Substitution series in a nanobody against a DUF3304 domain-containing protein

The nanobody covers a surface of strands and adjoining loops on a DUF3304 domain-containing protein from Oxalobacteraceae. Valine and isoleucine side chains lie there alongside arginines and histidines. All structures and binding changes described here are computed predictions, not experimental observations.

Target sequence: MKNWNHVTGSEKNGSGLQDRRGMLKFLGLGFLMPLAACNQGEGKPREHIVLNAEMFSYIDRPVFDIFFNGEDLGVMNNYGATGTIVGVRIPFGAQTLSWRLDGPRGMPRNGETVNMKNALVIAPGQIPPHIRYVGIHLYPDDTAEVTFSEGVPERTARGEEILAKRKQVDSK

Starting nanobody (VHH) sequence: EVQLVESGGGLVQPGRSLTLSCAASGFTVSSDVTGWYRQAPGKQRELVAAIYEDNTNYADSVKGRFTISRDNAKNSIYLQMNSLRPEDTALYYCAAFLLDTQDEYWGQGTQVTVSS

Modelled complex:
């Protein structure tokens, strides 16, 4: 893992917030002392978190090519969910999320890639201990939301309201 | 102390199979996210396969050809690689992501080379 030092590049992730990153190769001049093990913080702040993910779509059409921070998380049917996606790497800072709309021939916006309209920032302090999952929720107004949970994610209250309204329309 | 030790890499011809092994110590593989990553020369490290409880995740490029598995009694994970292609050539790393501490551990890697 010591070759993971790139971590070391100056890497920009769109928000412009960057830590001088990962492992630094030092041979400090004039001091050869090993790093002291006295710091409870254990060195540098983490730049990312790894969580299990589940996605939920509240959109009345299939979505394809769902990319979260450049990672392809797959597809969903209209109002669909993905189940558990193991080990999704989430950088801290501003998030990117996009999806491609599908639908019947002639439906408006077919083939369009939607880039999430809202800002979504994830910081280390927002994630309570023992969180194992992130829920990623796609909405019809081209916005998205994330949720954090110990157990398998559930739909948001907003998502449940959208589904409830759709069922009322369909039952007429 | 957490350690991950990969083995099983080597030189193989296209279309052949190889099994990678990763022995873990210092944590329990059944309780956290573990998996395999690879890095080809000049490329970024990428996920190959990951496992957590009864769920797995595979890169699209390996689905149907590679299988991750876990042996809890041996505290080990494995990668069965079938129908190997030249583009599978890479340094393969075993990784663990401890969800309670958010600590991340990597092995030193095992080289897989697929070539005529």
């Amino acid at each position: 893992m010591k070759n993971w030092n790139h971590v070391t590049g100056s890497e920009k992730n769109g928000s412009g917030l960057q830590d001088r990153r990962g492992m630094l190769k030092f041979l400090g001049l004039g001091f050869l002392m090993p790093l002291a093990a006295c710091n409870q913080g254990e060195g540098k702040p983490r730049e990312h978190i790894v969580l299990n993910a589940e996605m939920f779509s509240y959109i009345d059409r299939p979505v394809f090519d769902i990319f979260f921070n450049g990672e392809d998380l797959g597809v969903m049917n209209n109002y669909g969910a993905t189940g558990t996606i193991v080990g999704v790497r989430i950088p801290f800072g501003a998030q990117t999320l996009s999806w491609r709309l599908d639908g019947p021939r002639g439906m408006p916006r077919n083939g369009e890639t939607v880039n999430m309209k809202n800002a979504l920032v994830i910081a280390p302090g927002q994630i309570p201990p023992h969180i194992r999952y992130v829920g990623i929720h796609l909405y019809p107004d081209d916005t998205a939301e994330v949720t954090f949970s110990e157990g398998v994610p559930e739909r948001t209250a907003r998502g449940e309201e959208i589904l409830a309204k759709r069922k009322q329309v369909d039952s007429k | 102390e957490v350690q991950l030790v990969e083995s099983g890499g080597g030189l193989v011809q296209p279309g052949r199979s190889l099994t990678l092994s990763c022995a873990a110590s210092g944590f329990t593989v059944s309780s956290d996210v573990t998996g395999w990553y690879r890095q080809a020369p000049g490329k970024q490290r990428e996920l190959v396969a990951a496992i957590y409880e009864d769920n797995t995740n595979y890169a699209d490029s390996v689905k149907g050809r590679f299988t991750i598995s876990r042996d809890n009694a041996k505290n080990s994970i494995y990668l069965q690689m079938n129908s190997l292609r030249p583009e599978d050539t890479a340094l393969y790393y075993c990784a663990a992501f401890l969800l309670d501490t958010q600590d991340e551990y990597w092995g030193q890697g095992t080289q897989v080379t697929v070539s005529s």

Numbering is sequential along each chain and follows no antibody scheme. At the start, the binder's Val33 in CDR1 and Ala50, Tyr52 and Asn57 in CDR2 gather around target Val86. CDR3 reaches target Arg46, the stretch from His48 to Val50, Arg89, His130 and Arg132. Each variant is made from the working design, meaning the best so far, and is compared with it.

Variant 1. With p.Gln102Lys in CDR3, affinity for the target is estimated to be far lower than that of the working design. Binder Gln102 rests against target Arg46 and Ile49, whereas the lysine variant has no reliable pose. A positive charge beside the arginine may be unfavorable, although this is only an inference. Gln102 stays.

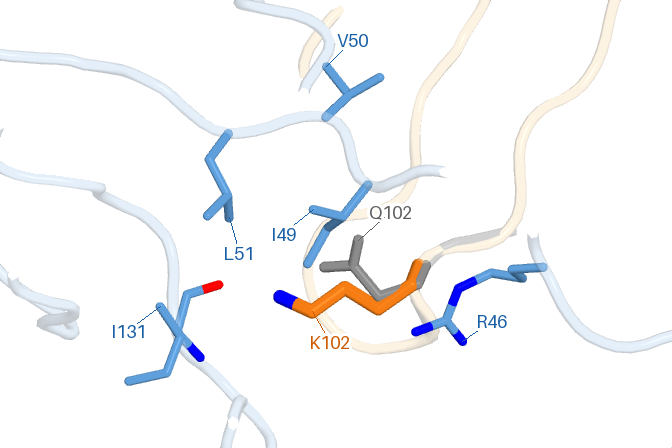
Close-up of p.Gln102Lys near target Arg46, Ile49 and Ile131, with the old side chain in gray, the new one in orange and target residues in blue. Here and below, any dashes link polar atoms that lie close in one sampled model; the text counts only contacts that most of the models share.

Variant 2. A quick look at p.Asp103Thr in CDR3: it seems to help predicted binding. Binder Asp103 has no lasting contact with the target, while threonine grazes target Arg46 and the pose shifts. So light a contact hardly explains the gain, which may instead reflect how the loop settles. Thr103 is carried forward in the working design.

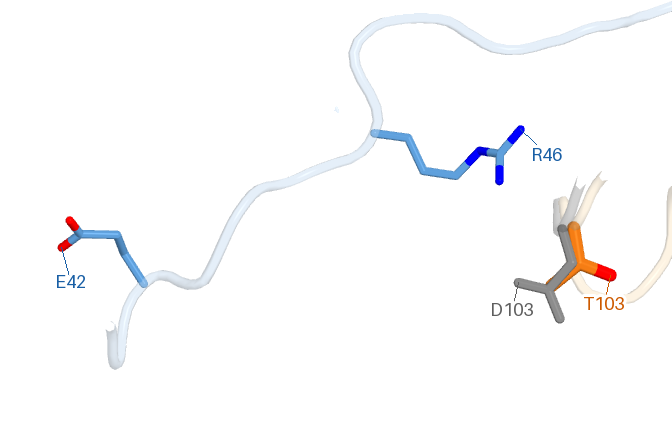
The p.Asp103Thr site with target Glu42 and Arg46.

Variant 3. In the modelled complex, the CDR1 variant p.Ser31Glu binds less favorably than the working design. Binder Ser31 only brushes target Arg132. Glu31 hydrogen-bonds to that arginine through its backbone, and in the shifted pose binder Val33 also meets target Gly87. These added contacts do not account for the loss, and they show that more contact need not mean a better design. Ser31 stays.

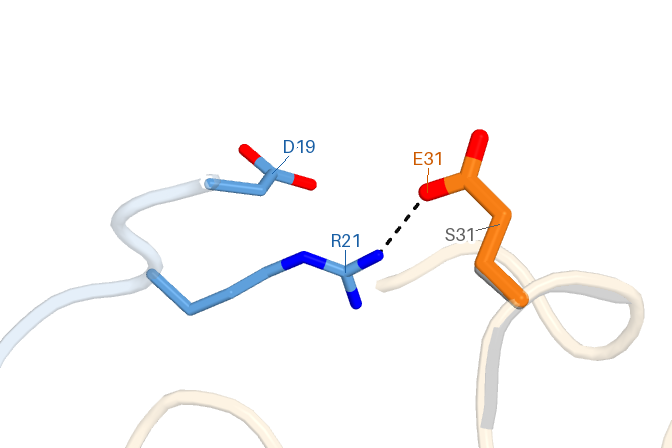
The p.Ser31Glu site with target Asp19 and Arg21.

Variant 4. Predicted binding with p.Glu104Asp in CDR3 worsens sharply. In the working design, binder Glu104 forms a salt bridge with target Arg46 and a hydrogen bond with target His48. The variant cannot be placed with confidence. Aspartate keeps the charge but is one methylene shorter, which suggests that reach matters here. Glu104 is retained.

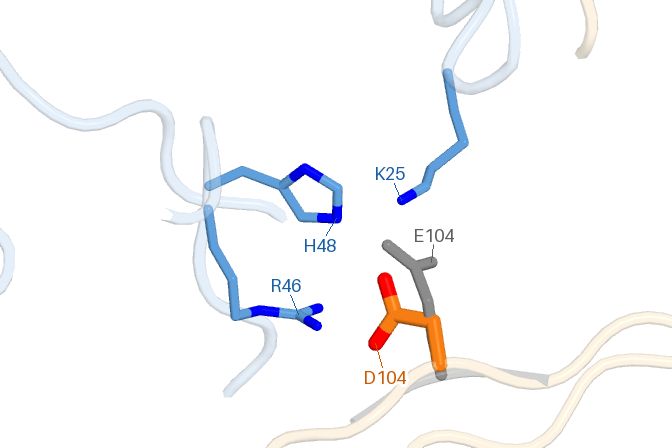
Close-up of p.Glu104Asp with target Lys25, Arg46 and His48.

Variant 5. The modelled interface for p.Gln102Glu is likely far worse than that of the working design. Binder Gln102 now lies against target Ile49 and makes a backbone hydrogen bond to target Arg46. Glutamate has nearly the same shape, yet yields no dependable pose. A nearby arginine is evidently not enough to favor an acid, and the neutral amide may be what suits this spot. Gln102 remains.

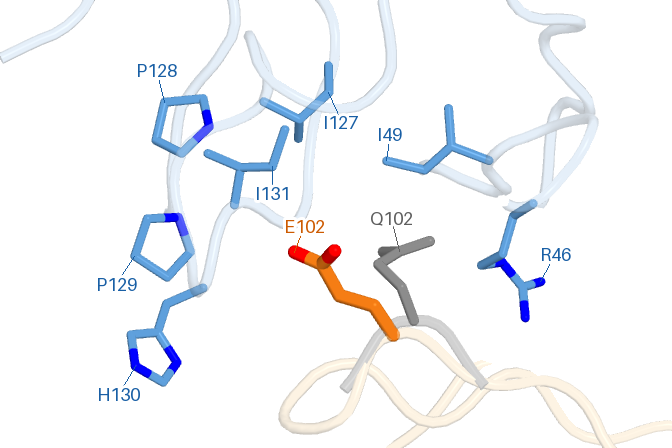
Close-up of p.Gln102Glu with target Arg46, Ile49 and the loop from Ile127 to Ile131.

Variant 6. The affinity of the CDR2 variant p.Tyr52Trp is estimated to be far below that of the working design. Binder Tyr52 lies against target Asn52 and Val86, and no trustworthy pose emerges with tryptophan. The larger ring system may not fit the space that tyrosine fills. The substitution is dropped.

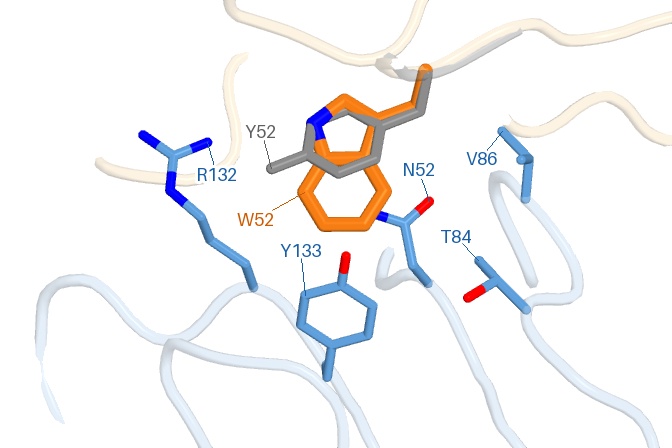
The p.Tyr52Trp site with target Asn52, Thr84, Val86, Arg132 and Tyr133.

Variant 7. A quick look at p.Thr103Val: it seems to hurt predicted binding. The light touch of binder Thr103 on target Arg46 gives way to no stable contact, and the pose moves. Valine resembles threonine in shape but has a methyl in place of the hydroxyl, so the hydroxyl may contribute. Thr103 stays.

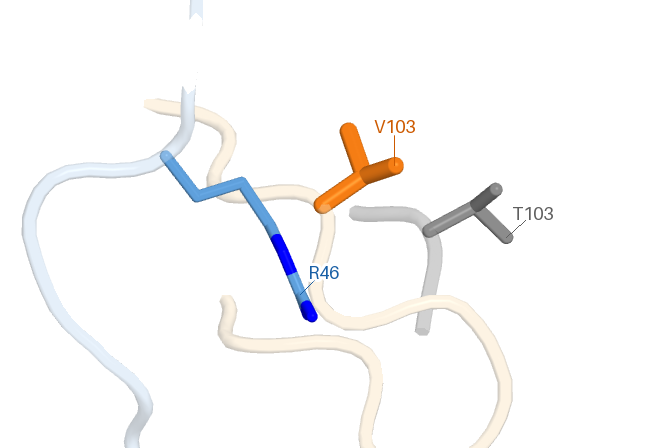
Close-up of p.Thr103Val with target Arg46.

Variant 8. In the computed complex, the CDR3 variant p.Phe97Trp binds much less favorably than the working design. Binder Phe97 makes a hydrophobic contact with target Val50, while the variant has no well-defined placement. Tryptophan is also aromatic, but its extra bulk plausibly crowds the target strand. Phe97 is retained.

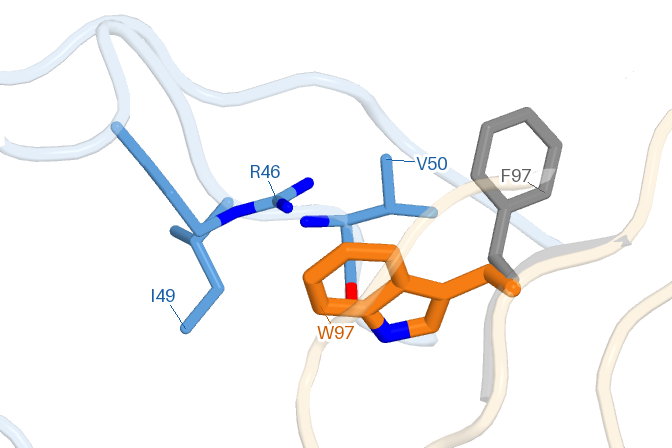
The p.Phe97Trp site with target Arg46, Ile49 and Val50.

Variant 9. Predicted binding with p.Thr103Gln worsens. The pose shifts, and glutamine loses threonine's glancing contact with target Arg46 without finding a steady replacement. Aspartate, valine and glutamine all trail threonine, so neither polarity nor branching alone seems sufficient. A short, neutral side chain with a hydroxyl may suit the loop, and Thr103 remains.

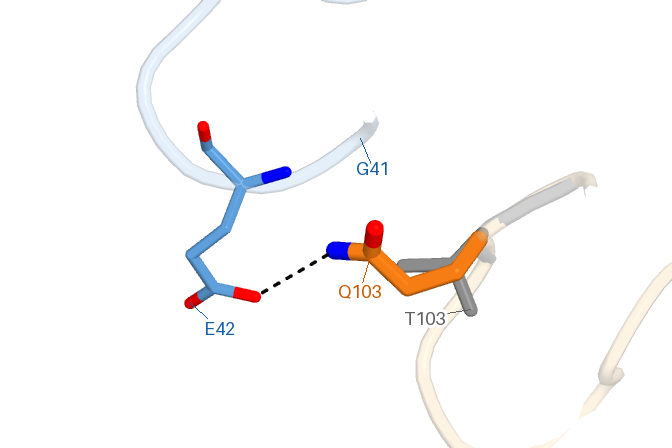
Close-up of p.Thr103Gln with target Gly41 and Glu42.

Variant 10. For p.Ala50Met in CDR2, the modelled interface is likely far worse than that of the working design. The methyl group of binder Ala50 sits against target Val86, and the methionine variant gives no convincing pose. With binder Val33, Tyr52 and Asn57 around the same valine, there is probably little room for a long side chain. Ala50 stays.

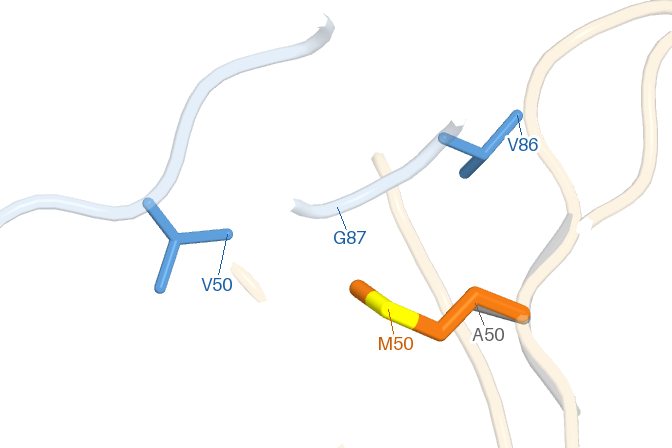
The p.Ala50Met site with target Val50, Val86 and Gly87.

Variant 11. The p.Ser31Lys variant's affinity is estimated to be lower than that of the working design. Lysine, like serine, only skims target Arg132, although the pose changes. The contacts offer no clear reason for the loss. Long side chains of either charge fare worse here, which hints at a preference for a small, neutral one. Ser31 is retained.

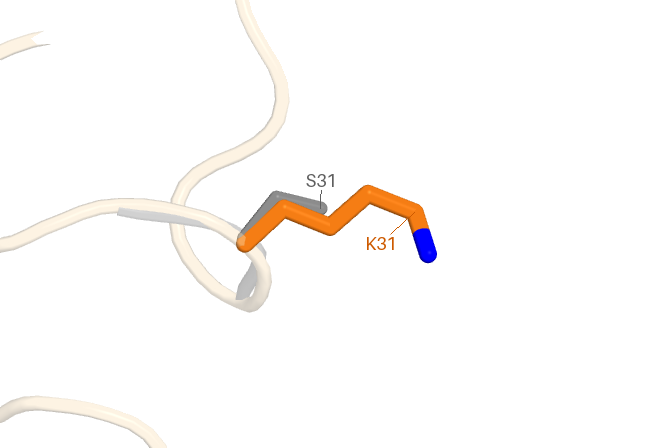
Close-up of p.Ser31Lys, with no target residue near enough to be drawn.

Variant 12. A quick look at p.Gln102Pro: it seems to hurt predicted binding badly. Glutamine's contact with target Ile49 and its backbone hydrogen bond to target Arg46 give way to an uncertain pose. Proline removes both the side-chain amide and the backbone NH, and it restricts the loop's shape. Any of these could matter, and Gln102 stays.

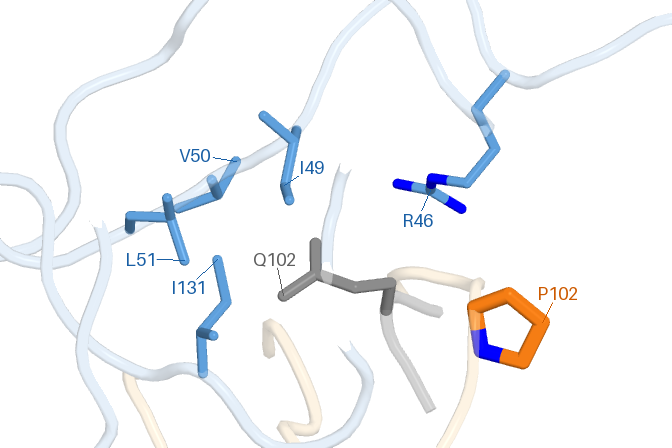
The p.Gln102Pro site with target Arg46, Ile49, Val50, Leu51 and Ile131.

Variant 13. In the modelled complex, the CDR3 variant p.Asp100Ser binds far less favorably than the working design. Binder Asp100 forms a salt bridge with target Arg132, and the serine variant cannot be positioned reliably. A neutral hydroxyl cannot replace the charge pairing, which is the likely cause. Asp100 remains.

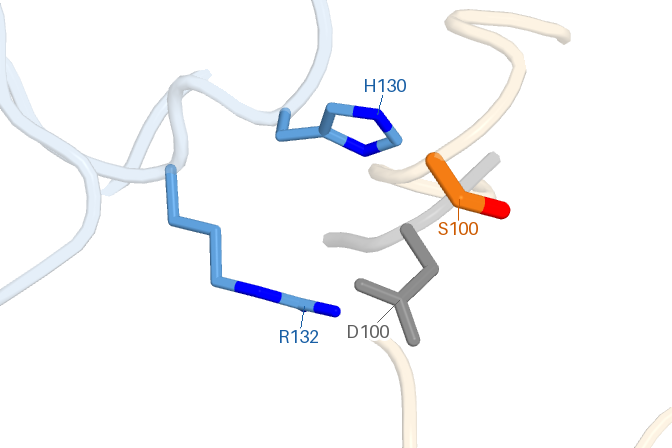
Close-up of p.Asp100Ser with target His130 and Arg132.

Variant 14. Predicted binding with p.Tyr52Thr worsens greatly. Binder Tyr52 covers target Asn52 and Val86, a span that threonine is probably too short to match, and the variant has no dependable pose. Both a larger and a smaller residue fare poorly, which suggests a close fit for tyrosine. Tyr52 stays.

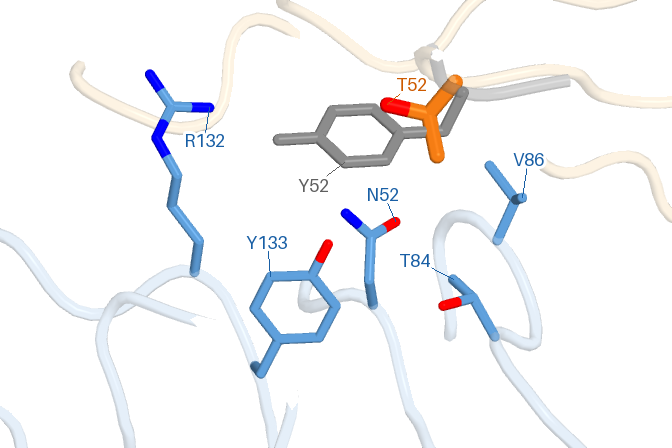
The p.Tyr52Thr site with target Asn52, Thr84, Val86, Arg132 and Tyr133.

Variant 15. The computed interface for p.Asn55Thr in CDR2 is likely far worse than that of the working design. Binder Asn55 leans on target Thr84, while threonine meets both Thr84 and Val86 in a shifted pose. The contacts leave the large loss unexplained, though a branched residue might strain the loop's backbone. Asn55 is retained.

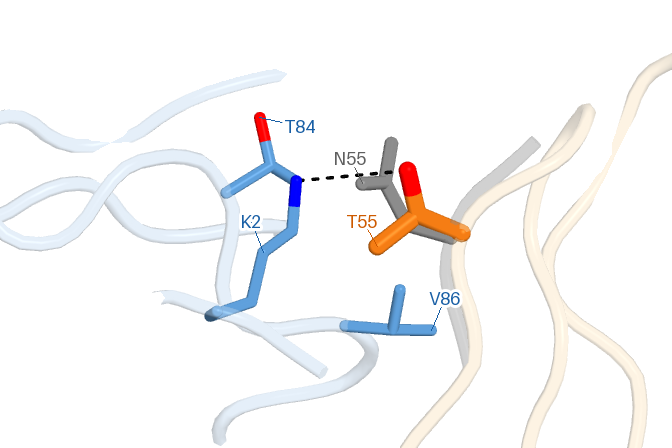
Close-up of p.Asn55Thr with target Lys2, Thr84 and Val86.

Variant 16. With p.Gln102Lys, this time alongside Thr103, affinity is estimated to be far lower than that of the working design. Binder Gln102 engages target Arg46 and Ile49, and lysine again leaves the pose unresolved. The neighboring threonine does not rescue this substitution, so Gln102 stays.

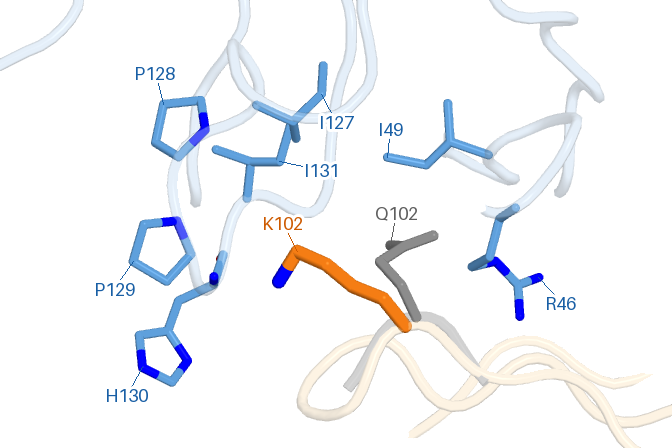
The p.Gln102Lys site with target Arg46, Ile49 and the loop from Ile127 to Ile131.

Variant 17. A quick look at p.Val33Ile in CDR1: it seems to help predicted binding. Binder Val33 contacts only target Val86, whereas isoleucine reaches target Val50, Leu51, Asn52, Val86 and Gly87. The pose shifts, and binder Asp100 regains the hydrogen bond to target His130 that it has in the starting design. The extra carbon probably fills a largely nonpolar gap over the strands. Ile33 joins Thr103 in the working design.

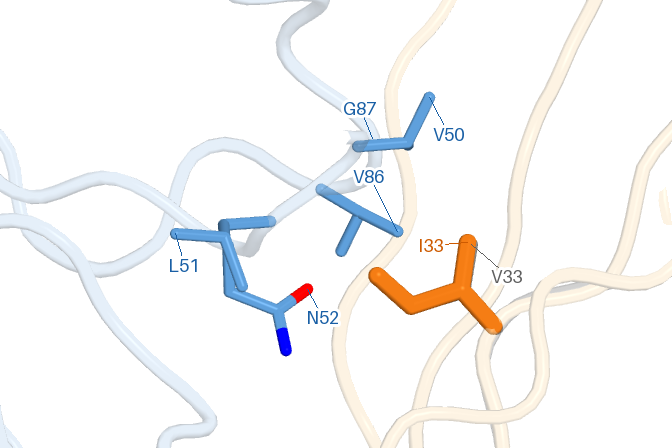
Close-up of p.Val33Ile with target Val50, Leu51, Asn52, Val86 and Gly87.

Variant 18. In the computed complex, the p.Ile33Leu variant binds far less favorably than the working design. Binder Ile33 spreads across the strands around target Val50 and Val86, but leucine gives no reliable pose. The two are equal in size, so shape is the likely difference. Isoleucine and valine branch at the beta carbon, while leucine branches one carbon farther out. Ile33 stays.

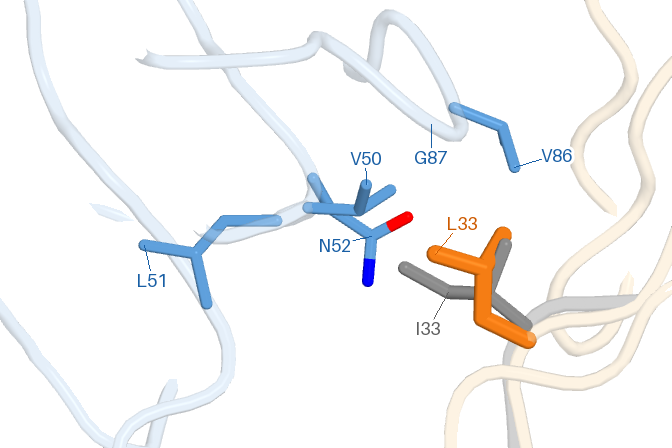
Close-up of p.Ile33Leu with target Val50, Leu51, Asn52, Val86 and Gly87.

The best design overall carries p.Val33Ile and p.Asp103Thr. It is predicted to bind far better than the starting design, and its interface is modelled with moderate confidence.

Final sequence: EVQLVESGGGLVQPGRSLTLSCAASGFTVSSDITGWYRQAPGKQRELVAAIYEDNTNYADSVKGRFTISRDNAKNSIYLQMNSLRPEDTALYYCAAFLLDTQTEYWGQGTQVTVSS

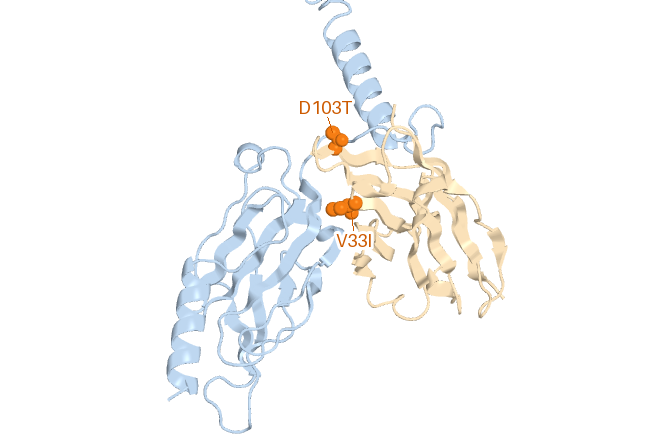
The whole final complex, with the target in pale blue, the binder in pale orange and the side chains that differ from the start as orange spheres.

Against this target, the predictions favor closely fitted packing over the strands that carry target Val50 and Val86. On the binder, that means beta-branched Ile33, small Ala50 and the single aromatic rings of Tyr52 and Phe97. Binder Asn55 is preferred to threonine beside target Thr84. Binder Asn57 hydrogen-bonds to the backbone of target Val86, although no variant tests its importance.

Around this patch, the predictions favor specific polar residues in CDR3. Acidic Asp100 pairs with target Arg132 and His130, and Glu104 has the length to reach target His48. Neutral Gln102 lies against target Arg46 and Ile49, and in the final model it hydrogen-bonds to the backbone of target Pro128. At binder positions 31 and 103, which make little direct contact, the small hydroxyl-bearing serine and threonine do best among the residues tried.

The binder changes to avoid, according to the predictions, are extra bulk at 50, 52 or 97, leucine at 33, and threonine at 52 or 55. Also disfavored are a charge or proline at 102, a long charged residue at 31, loss of the acid at 100 and a shorter acid at 104.